# Nanobody substitutions against a tail assembly chaperone E/41/14-like protein

The target was a tail assembly chaperone E/41/14-like protein from Actinomycetes, and the sequence used may represent a single domain.

Target sequence: MLTLKITGDNGFDDEVTAKPRHVLLFERVSGIPFSQLEDGISMANLYQLGHLVMKMTHPDVTPMKLSEFEETFDVLPVGGEQEPDPGHAGA

Starting nanobody (VHH): EVQLVESGGGLVQPGGSLTLSCAASGFTFSKRLMAWYRQAPGKKRELVAFINSGGFKAYMDSVKGRFTISRDNAKNSVYLQMNSLRAEDTAVYYCAAKDINPNAESWGQGTLVTVSS

Co-folded model of the target and the binder:
Amino acid sequence: MLTLKITGDNGFDDEVTAKPRHVLLFERVSGIPFSQLEDGISMANLYQLGHLVMKMTHPDVTPMKLSEFEETFDVLPVGGEQEPDPGHAGA
Amino acid sequence: EVQLVESGGGLVQPGGSLTLSCAASGFTFSKRLMAWYRQAPGKKRELVAFINSGGFKAYMDSVKGRFTISRDNAKNSVYLQMNSLRAEDTAVYYCAAKDINPNAESWGQGTLVTVSS
């Protein structure tokens, strides 16, 4: 799964994971097939993916419009190390 | 100590090609997000391409389809293949090892690419 580091001018600063259902929605909305994602995507499409993930995972801090998200947030496609399981650690 | 050494810059005519290389040392290269940036005279440094540890790639829109970023973890190296070069691609190109802490980012010295007729 792809992990994105997202930072916003509003102070948001966290990692989010693009789950398979987010990637599927991205493909349907953008029209870009998964095979083109494997060849690399444009920055515009990366930000579109990040916006979709953020709207679904953090709707309270995410601009509704893609253009506003693009102007106020940074998205980095970080390679993730396996995160500790929060439920197992007795959070 | 982290070191990033770029090479492969030069003078090329419009429509030409160059391959930039970046040799890395001093950190766990295979786990780091690597990037190419560029800075033209009098302009802000801009991101050109990313490649993460899993090989996921992203490009600025104006270079998508013309430039290809790649990495070779056995050689601790990242590459930028630049095709169909244009005058607006003229810049100093920098290799960067990105970090989630922006103060821990590392940069190379840069290699000059000049696209001129």

The site had two main parts: a stretch of helices and loops from target F34 to L46, and a strand from L76 to G80, with L2 and K5 nearby. Numbering is sequential along each chain and follows no antibody scheme.

All structures and outcomes here were predicted by computation, and none was checked by experiment. Each mutant was made from the best design so far and compared with it, and substitutions were carried forward only where stated.

## CDR1 and CDR2 across the site

L to Y at position 33, in CDR1, was predicted to reduce affinity compared with the starting design. The leucine had rested against target L76. The mutant could not be placed reliably on the target, so it remained only an inference that the larger, more polar ring fitted poorly beside the strand.

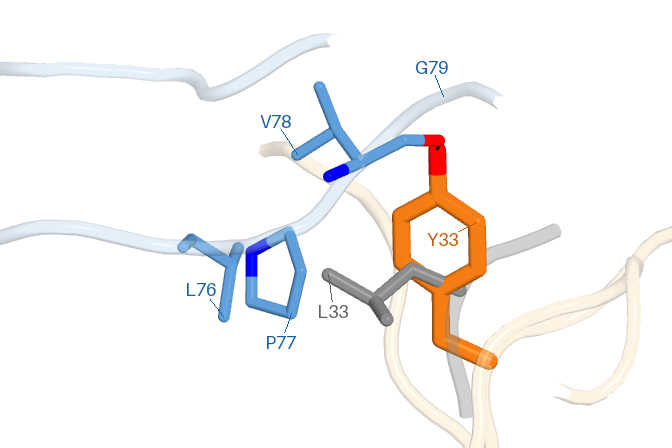
L to Y at position 33 beside target L76 to G79, with the old side chain gray, the new one orange and target residues blue. Each close-up shows one of several predicted models, with close polar atoms joined by dashes; only those that persist from model to model count as bonds in the text.

Our calculations indicated that G to N at position 55, in CDR2, favored complex formation. Neither residue had a lasting contact with the target, and binder K64 lost its hydrogen bond to the target G40 backbone, so the contacts did not explain the gain. Asparagine may have made the loop less flexible. N55 was carried forward.

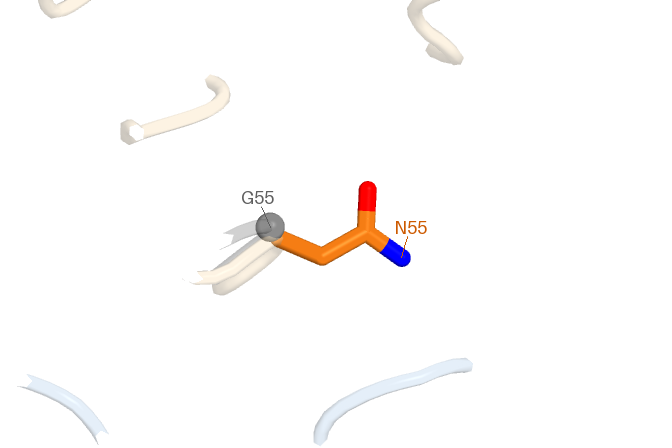
G to N at position 55, with no target residue near enough to be drawn.

Together, F to W at position 50, A to V at position 58 and E to W at position 105 boosted predicted binding. In CDR2, W50 kept the phenylalanine's contacts with target M43, L76 and P77 and added L46. V58 reached target L46 and P77 as well as M43, the alanine's only partner. In CDR3, W105 grazed target L76, where the glutamate had made no stable contact. Binder K98 also settled against L76, while binder F56 lost target L46.

Fuller coverage of this hydrophobic patch probably helped, although no single substitution could be credited. All three were carried forward.

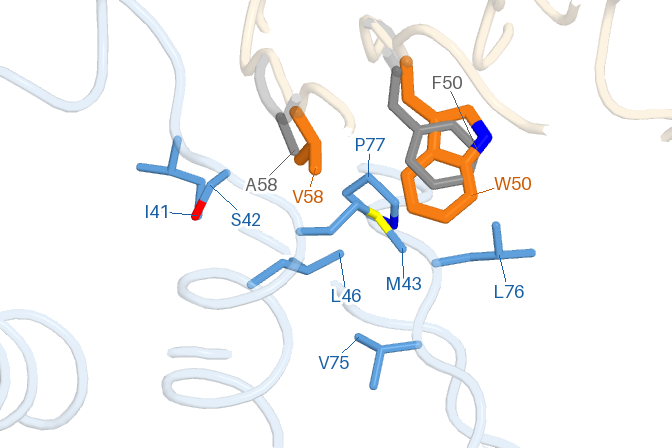
F to W at position 50 and A to V at position 58, with target M43, L46, L76 and P77.

## The CDR2 backbone and the target strand

After K to W at position 57, K to M at position 98 and W to V at position 105, the computed affinity was much lower. Binder K57 had formed a backbone-to-backbone hydrogen bond with target I41, while K98 and, more lightly, W105 had touched target L76. No dependable arrangement of the complex emerged, so the loss could not be traced to one contact.

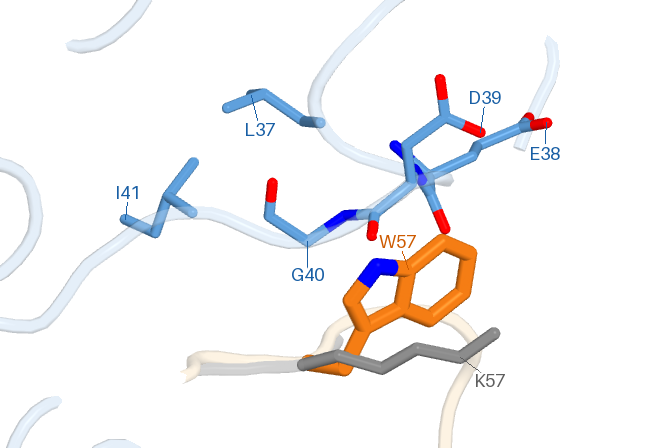
K to W at position 57, laid onto the earlier design's pose beside target L37 to I41.

The modelled effect of K to E at position 31, L to I at position 33 and N to R at position 103 was a large drop in target engagement. The nanobody shifted on the site. Binder L33 had covered target L76, P77 and V78, whereas I33 lay against G79. Position 31 held no steady contact either way, and R103 lost the asparagine's faint touch on target K5. Binder W50 also parted from target L46, and K98 from target L76, suggesting that the shift cost hydrophobic packing.

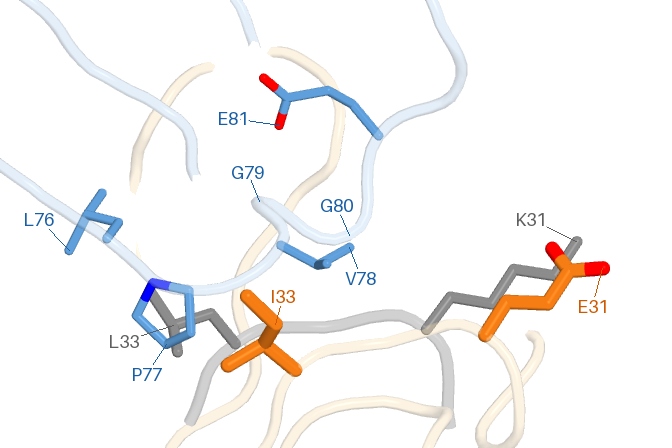
L to I at position 33 and K to E at position 31, with target L76 to E81.

K to R at position 31, L to I at position 33 and W to F at position 50 were predicted to reduce affinity sharply. Binder R31 only brushed the acidic target residues E81 and E83. I33 kept just target V78 of the leucine's three partners, and F50 did not reach target L46. Binder V58 lost target P77, though I100 gained target Q82. The isoleucine shared with the previous mutant was a possible cause, but neither mutant isolated it.

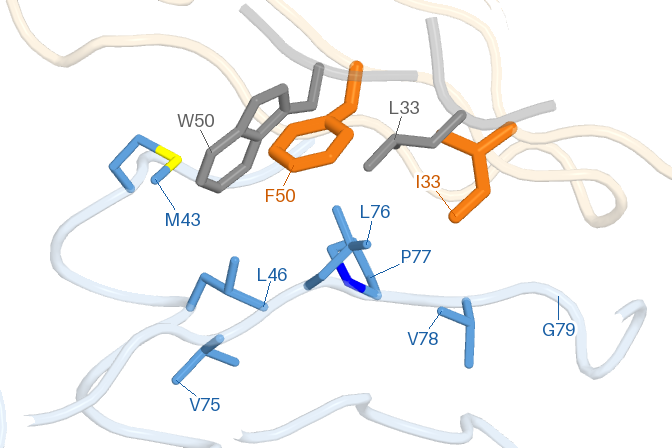
W to F at position 50 and L to I at position 33, with target M43, L46 and V75 to G79.

## The M43 patch and its rim

The calculations indicated that W to A at position 50 favored complex formation. The tryptophan had lain against target M43, L46, L76 and P77, and the alanine kept none of these contacts. However, binder V58 now reached target I41, and N103 formed a hydrogen bond with target K5. Removing the bulky ring may have let neighboring residues seat better, since a side chain can touch many residues and still crowd an interface. A50 was carried forward.

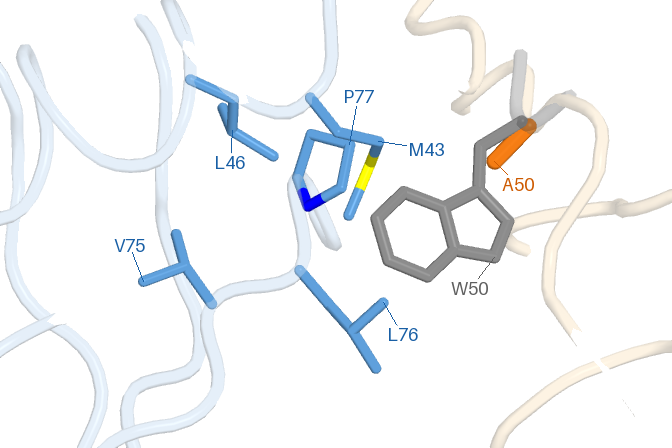
W to A at position 50, with target M43, L46, V75, L76 and P77.

What S to R at position 53, G to Q at position 54 and N to W at position 55 did was greatly reduce predicted binding. Binder S53 and G54 had only skimmed the target around G80. R53 made a hydrogen bond to the target G80 backbone, Q54 still grazed that residue, and W55 gained a contact with target E38. Meanwhile, binder V58 lost target I41 and N103 lost its bond to target K5. Larger residues at the CDR2 tip may have gained rim contacts at the expense of the overall fit.

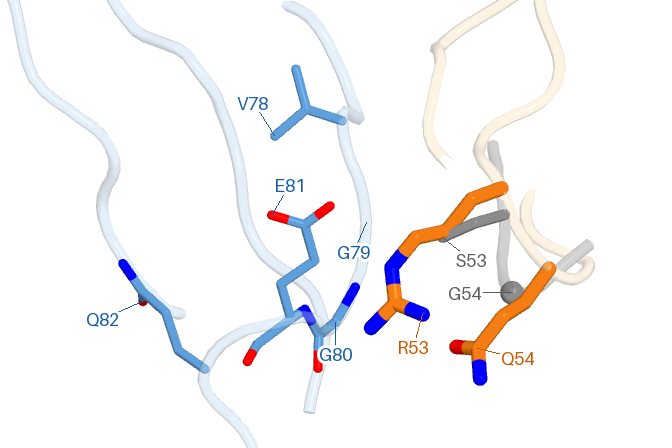
S to R at position 53 and G to Q at position 54, with target V78 to Q82.

After V to I at position 58, the modelled affinity was lower. Isoleucine retained target M43, L46 and P77 but lost I41, and the bond from binder N103 to target K5 disappeared. Both side chains are hydrophobic and beta-branched, so the extra carbon was probably more than this space could comfortably hold.

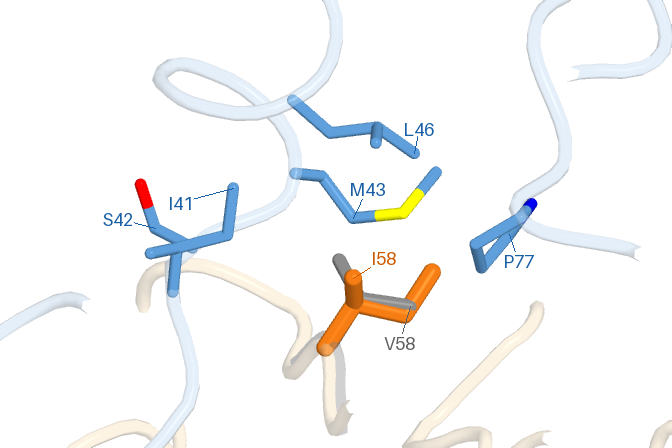
V to I at position 58, with target I41, S42, M43, L46 and P77.

Computed target engagement fell steeply with K to S at position 31, L to I at position 33 and V to A at position 58. Where valine had nestled among target I41, M43, L46 and P77, alanine only grazed the first three. Binder I33 kept target P77 and V78, and position 31 stayed out of contact. Binder N52 moved its hydrogen bond from the target P77 backbone to that of V78, also leaning on that residue, and N103 bonded to target D13. An underfilled patch plausibly contributed, although the alanine was not tested alone.

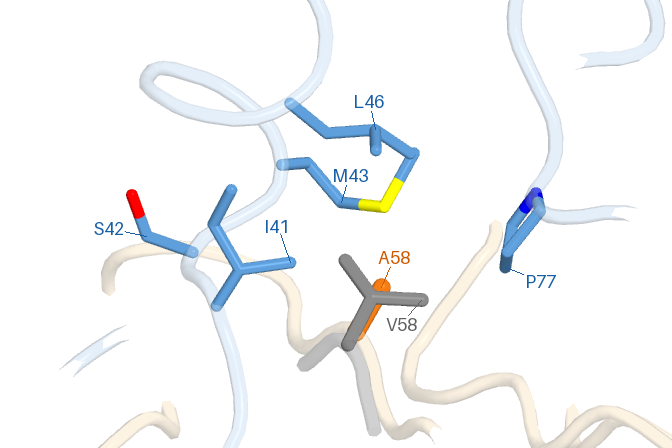
V to A at position 58, with target I41, S42, M43, L46 and P77.

## CDR2 along the I41 loop

L to F at position 33, N to S at position 55 and F to I at position 56 were predicted to weaken affinity greatly. Binder F56 had sat in a hydrophobic cluster of target L2, F34, L37, I41 and P77. L33 had touched target P77 and V78, and N55 had no regular partner. The mutant gave no trustworthy bound structure. Isoleucine may have failed to fill the aromatic ring's place, or the new ring at position 33 may have crowded the strand.

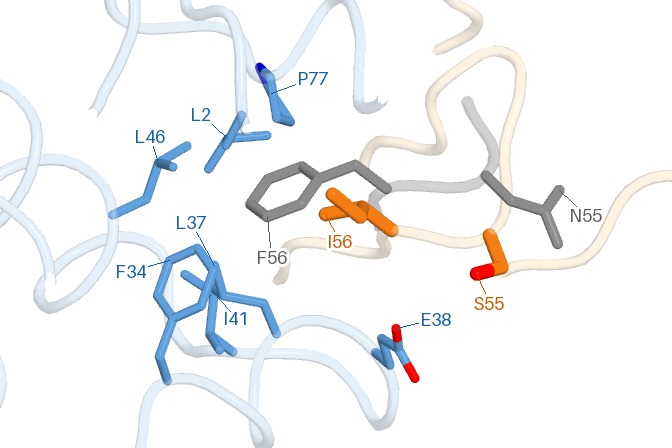
F to I at position 56 and N to S at position 55, with target L2, F34, L37, I41 and P77.

Our calculations indicated that K to W at position 57, this time alone, strongly disfavored complex formation. The lysine's backbone had bonded to that of target I41, and with tryptophan the binding position was again uncertain. A backbone bond does not require lysine, so the bulky ring may have obstructed the close approach it needs. Losing a positive charge near target E38 and D39 was another possibility.

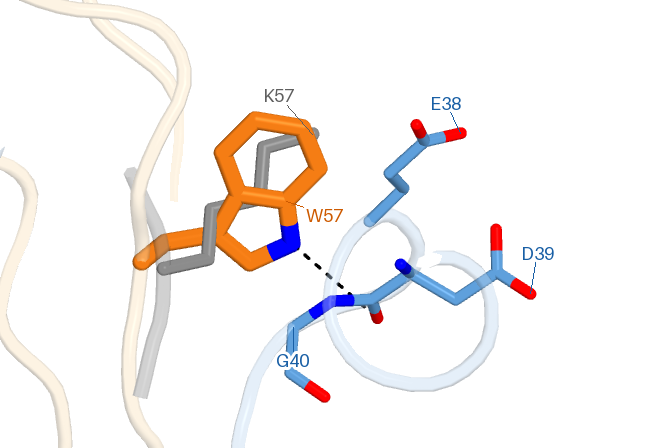
K to W at position 57, with target E38, D39 and G40.

Y to Q at position 59, in CDR2, cut predicted binding substantially. Both backbone hydrogen bonds to target I41 and M43 survived, and glutamine added one to the target D39 backbone, while binder N103 lost its bond to target K5. These changes did not readily explain so large a loss. The tyrosine ring may have supported the nanobody's own structure.

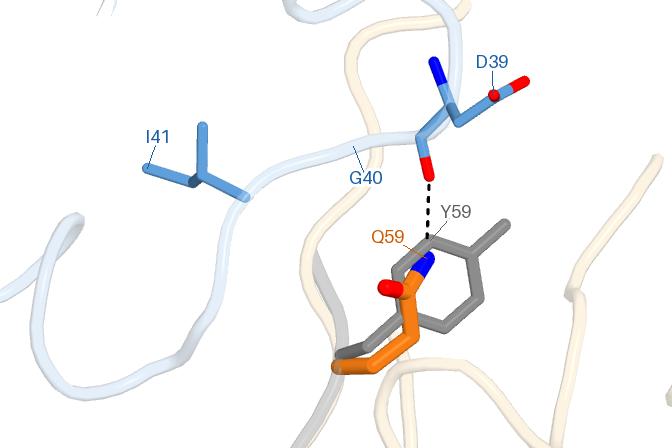
Y to Q at position 59, with target D39, G40 and I41.

After S to H at position 53, N to F at position 55 and Y to G at position 59, the expected affinity was far lower. Binder H53 replaced the serine's light touch with packing against target G79 and a bond to the G80 backbone. F55 reached target D85, and G59 preserved both backbone bonds. At target K5, binder P102 gained a contact and N103 lost its bond. The added contacts did not compensate, which again fitted a structural role for the tyrosine without proving it.

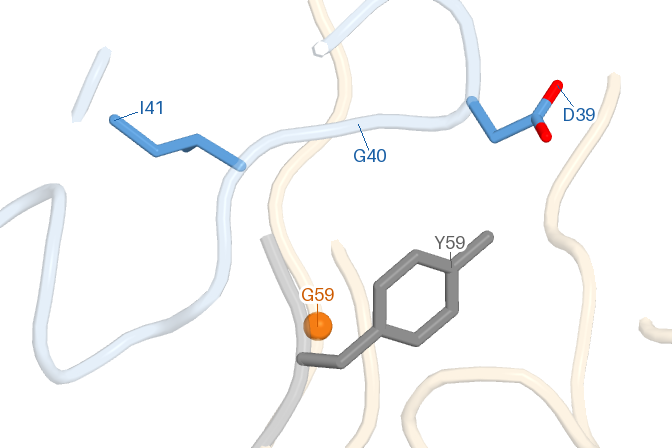
Y to G at position 59, with target D39, G40 and I41.

## The L76 strand and neighboring CDR2 contacts

The effect of L to I at position 33 alone was a large reduction in modelled target engagement. Leucine had touched target P77 and V78, whereas isoleucine touched L76 and V78. Binder N52 gained packing against target V78 and a bond to its backbone. The two side chains are isomers, so shape was the likely issue, as isoleucine branches closer to the backbone. This substitution may also have burdened the three earlier mutants that contained it.

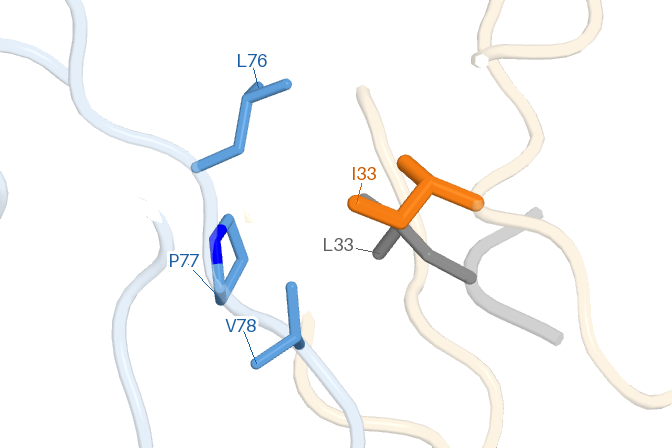
L to I at position 33, with target L76, P77 and V78.

F to L at position 56, V to L at position 58 and Y to A at position 59 were predicted to lower affinity severely. They altered the ring in the cluster around target F34 and L37, the valine on the M43 patch, and the residue whose backbone paired with target I41 and M43. No reliable complex was obtained, so their contributions could not be separated.

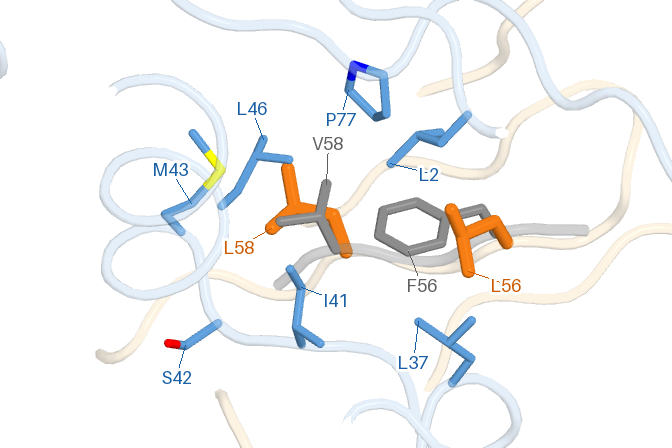
V to L at position 58 and F to L at position 56, laid onto the earlier design's pose with target L2, L37, I41, M43, L46 and P77.

By our calculations, G to L at position 54, K to L at position 57 and Y to T at position 59 heavily disfavored complex formation. Binder G54 had lightly touched target G80 and Q82, while K57 and Y59 had supplied the backbone pairing with target I41 and M43. The mutant could not be positioned with confidence. Disturbance of that paired segment was plausible, given the single substitutions at positions 57 and 59.

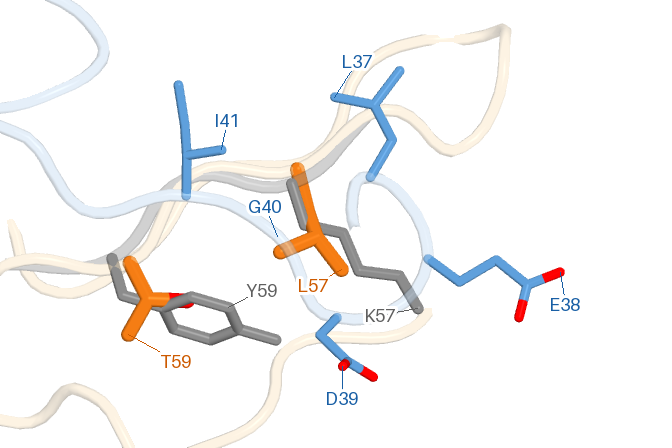
Y to T at position 59 and K to L at position 57, laid onto the earlier design's pose beside target L37 to I41.

What K to G at position 98, in CDR3, did was reduce computed binding by a wide margin. The lysine had leaned on target L76, presumably through its long aliphatic stem, and glycine offered no replacement. Binder V58 lost target I41 and N103 lost its bond to target K5, although I100 gained target E15. Glycine may also have loosened CDR3.

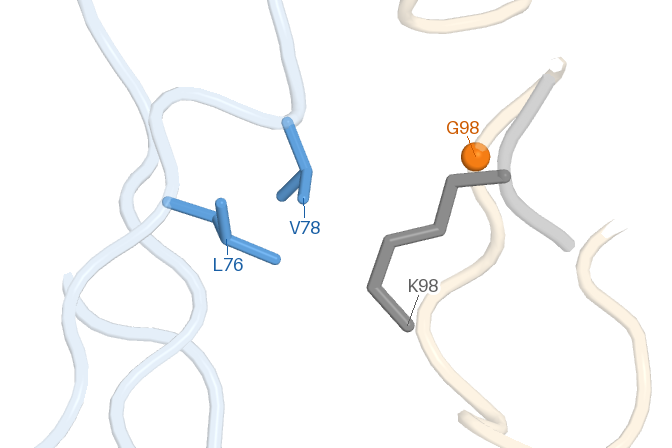
K to G at position 98, with target L76 and V78.

## The whole interface

The best design overall carried four substitutions from the start: F to A at position 50 (by way of W), G to N at position 55, A to V at position 58 and E to W at position 105. It was predicted to bind far better than the starting nanobody, with moderate confidence in the modelled interface.

Final nanobody: EVQLVESGGGLVQPGGSLTLSCAASGFTFSKRLMAWYRQAPGKKRELVAAINSGNFKVYMDSVKGRFTISRDNAKNSVYLQMNSLRAEDTAVYYCAAKDINPNAWSWGQGTLVTVSS

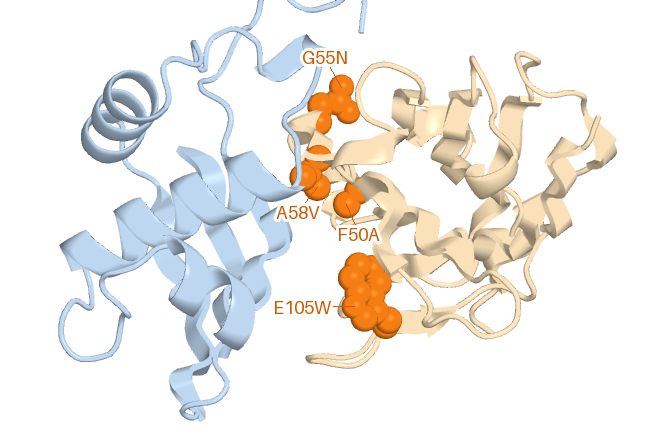
The whole final complex, with the target pale blue, the binder pale orange and the side chains that differ from the start as orange spheres.

The predictions favored a binder that paired its CDR2 backbone with target I41 and M43 and laid well-fitted hydrophobic side chains alongside. An aromatic F56 occupied the cluster around target F34 and L37, and a compact V58 suited the M43 patch. Next to it, alanine at position 50 did better than tryptophan. Lysine at position 57 and tyrosine at position 59 were preferred to the replacements tried, even though their bonds to the target ran through the backbone.

Along the target strand, the predictions favored leucine at binder position 33 against P77 and V78, and the long side chain of binder K98 against L76, which W105 also covered. Binder N52 and N103 added hydrogen bonds to the strand backbone and target K5, respectively, and framework residues L47, D61 and K64 met target I41 to A44.

The substitutions to avoid, according to the predictions, were isoleucine or tyrosine at position 33, tryptophan at 57, isoleucine at 58, loss of the tyrosine at 59 and glycine at 98. Bulky residues at positions 53 to 55 also fared poorly, though they were tested only in combinations. Overall, the models favored a good fit at the center of the site over extra contacts at its rim.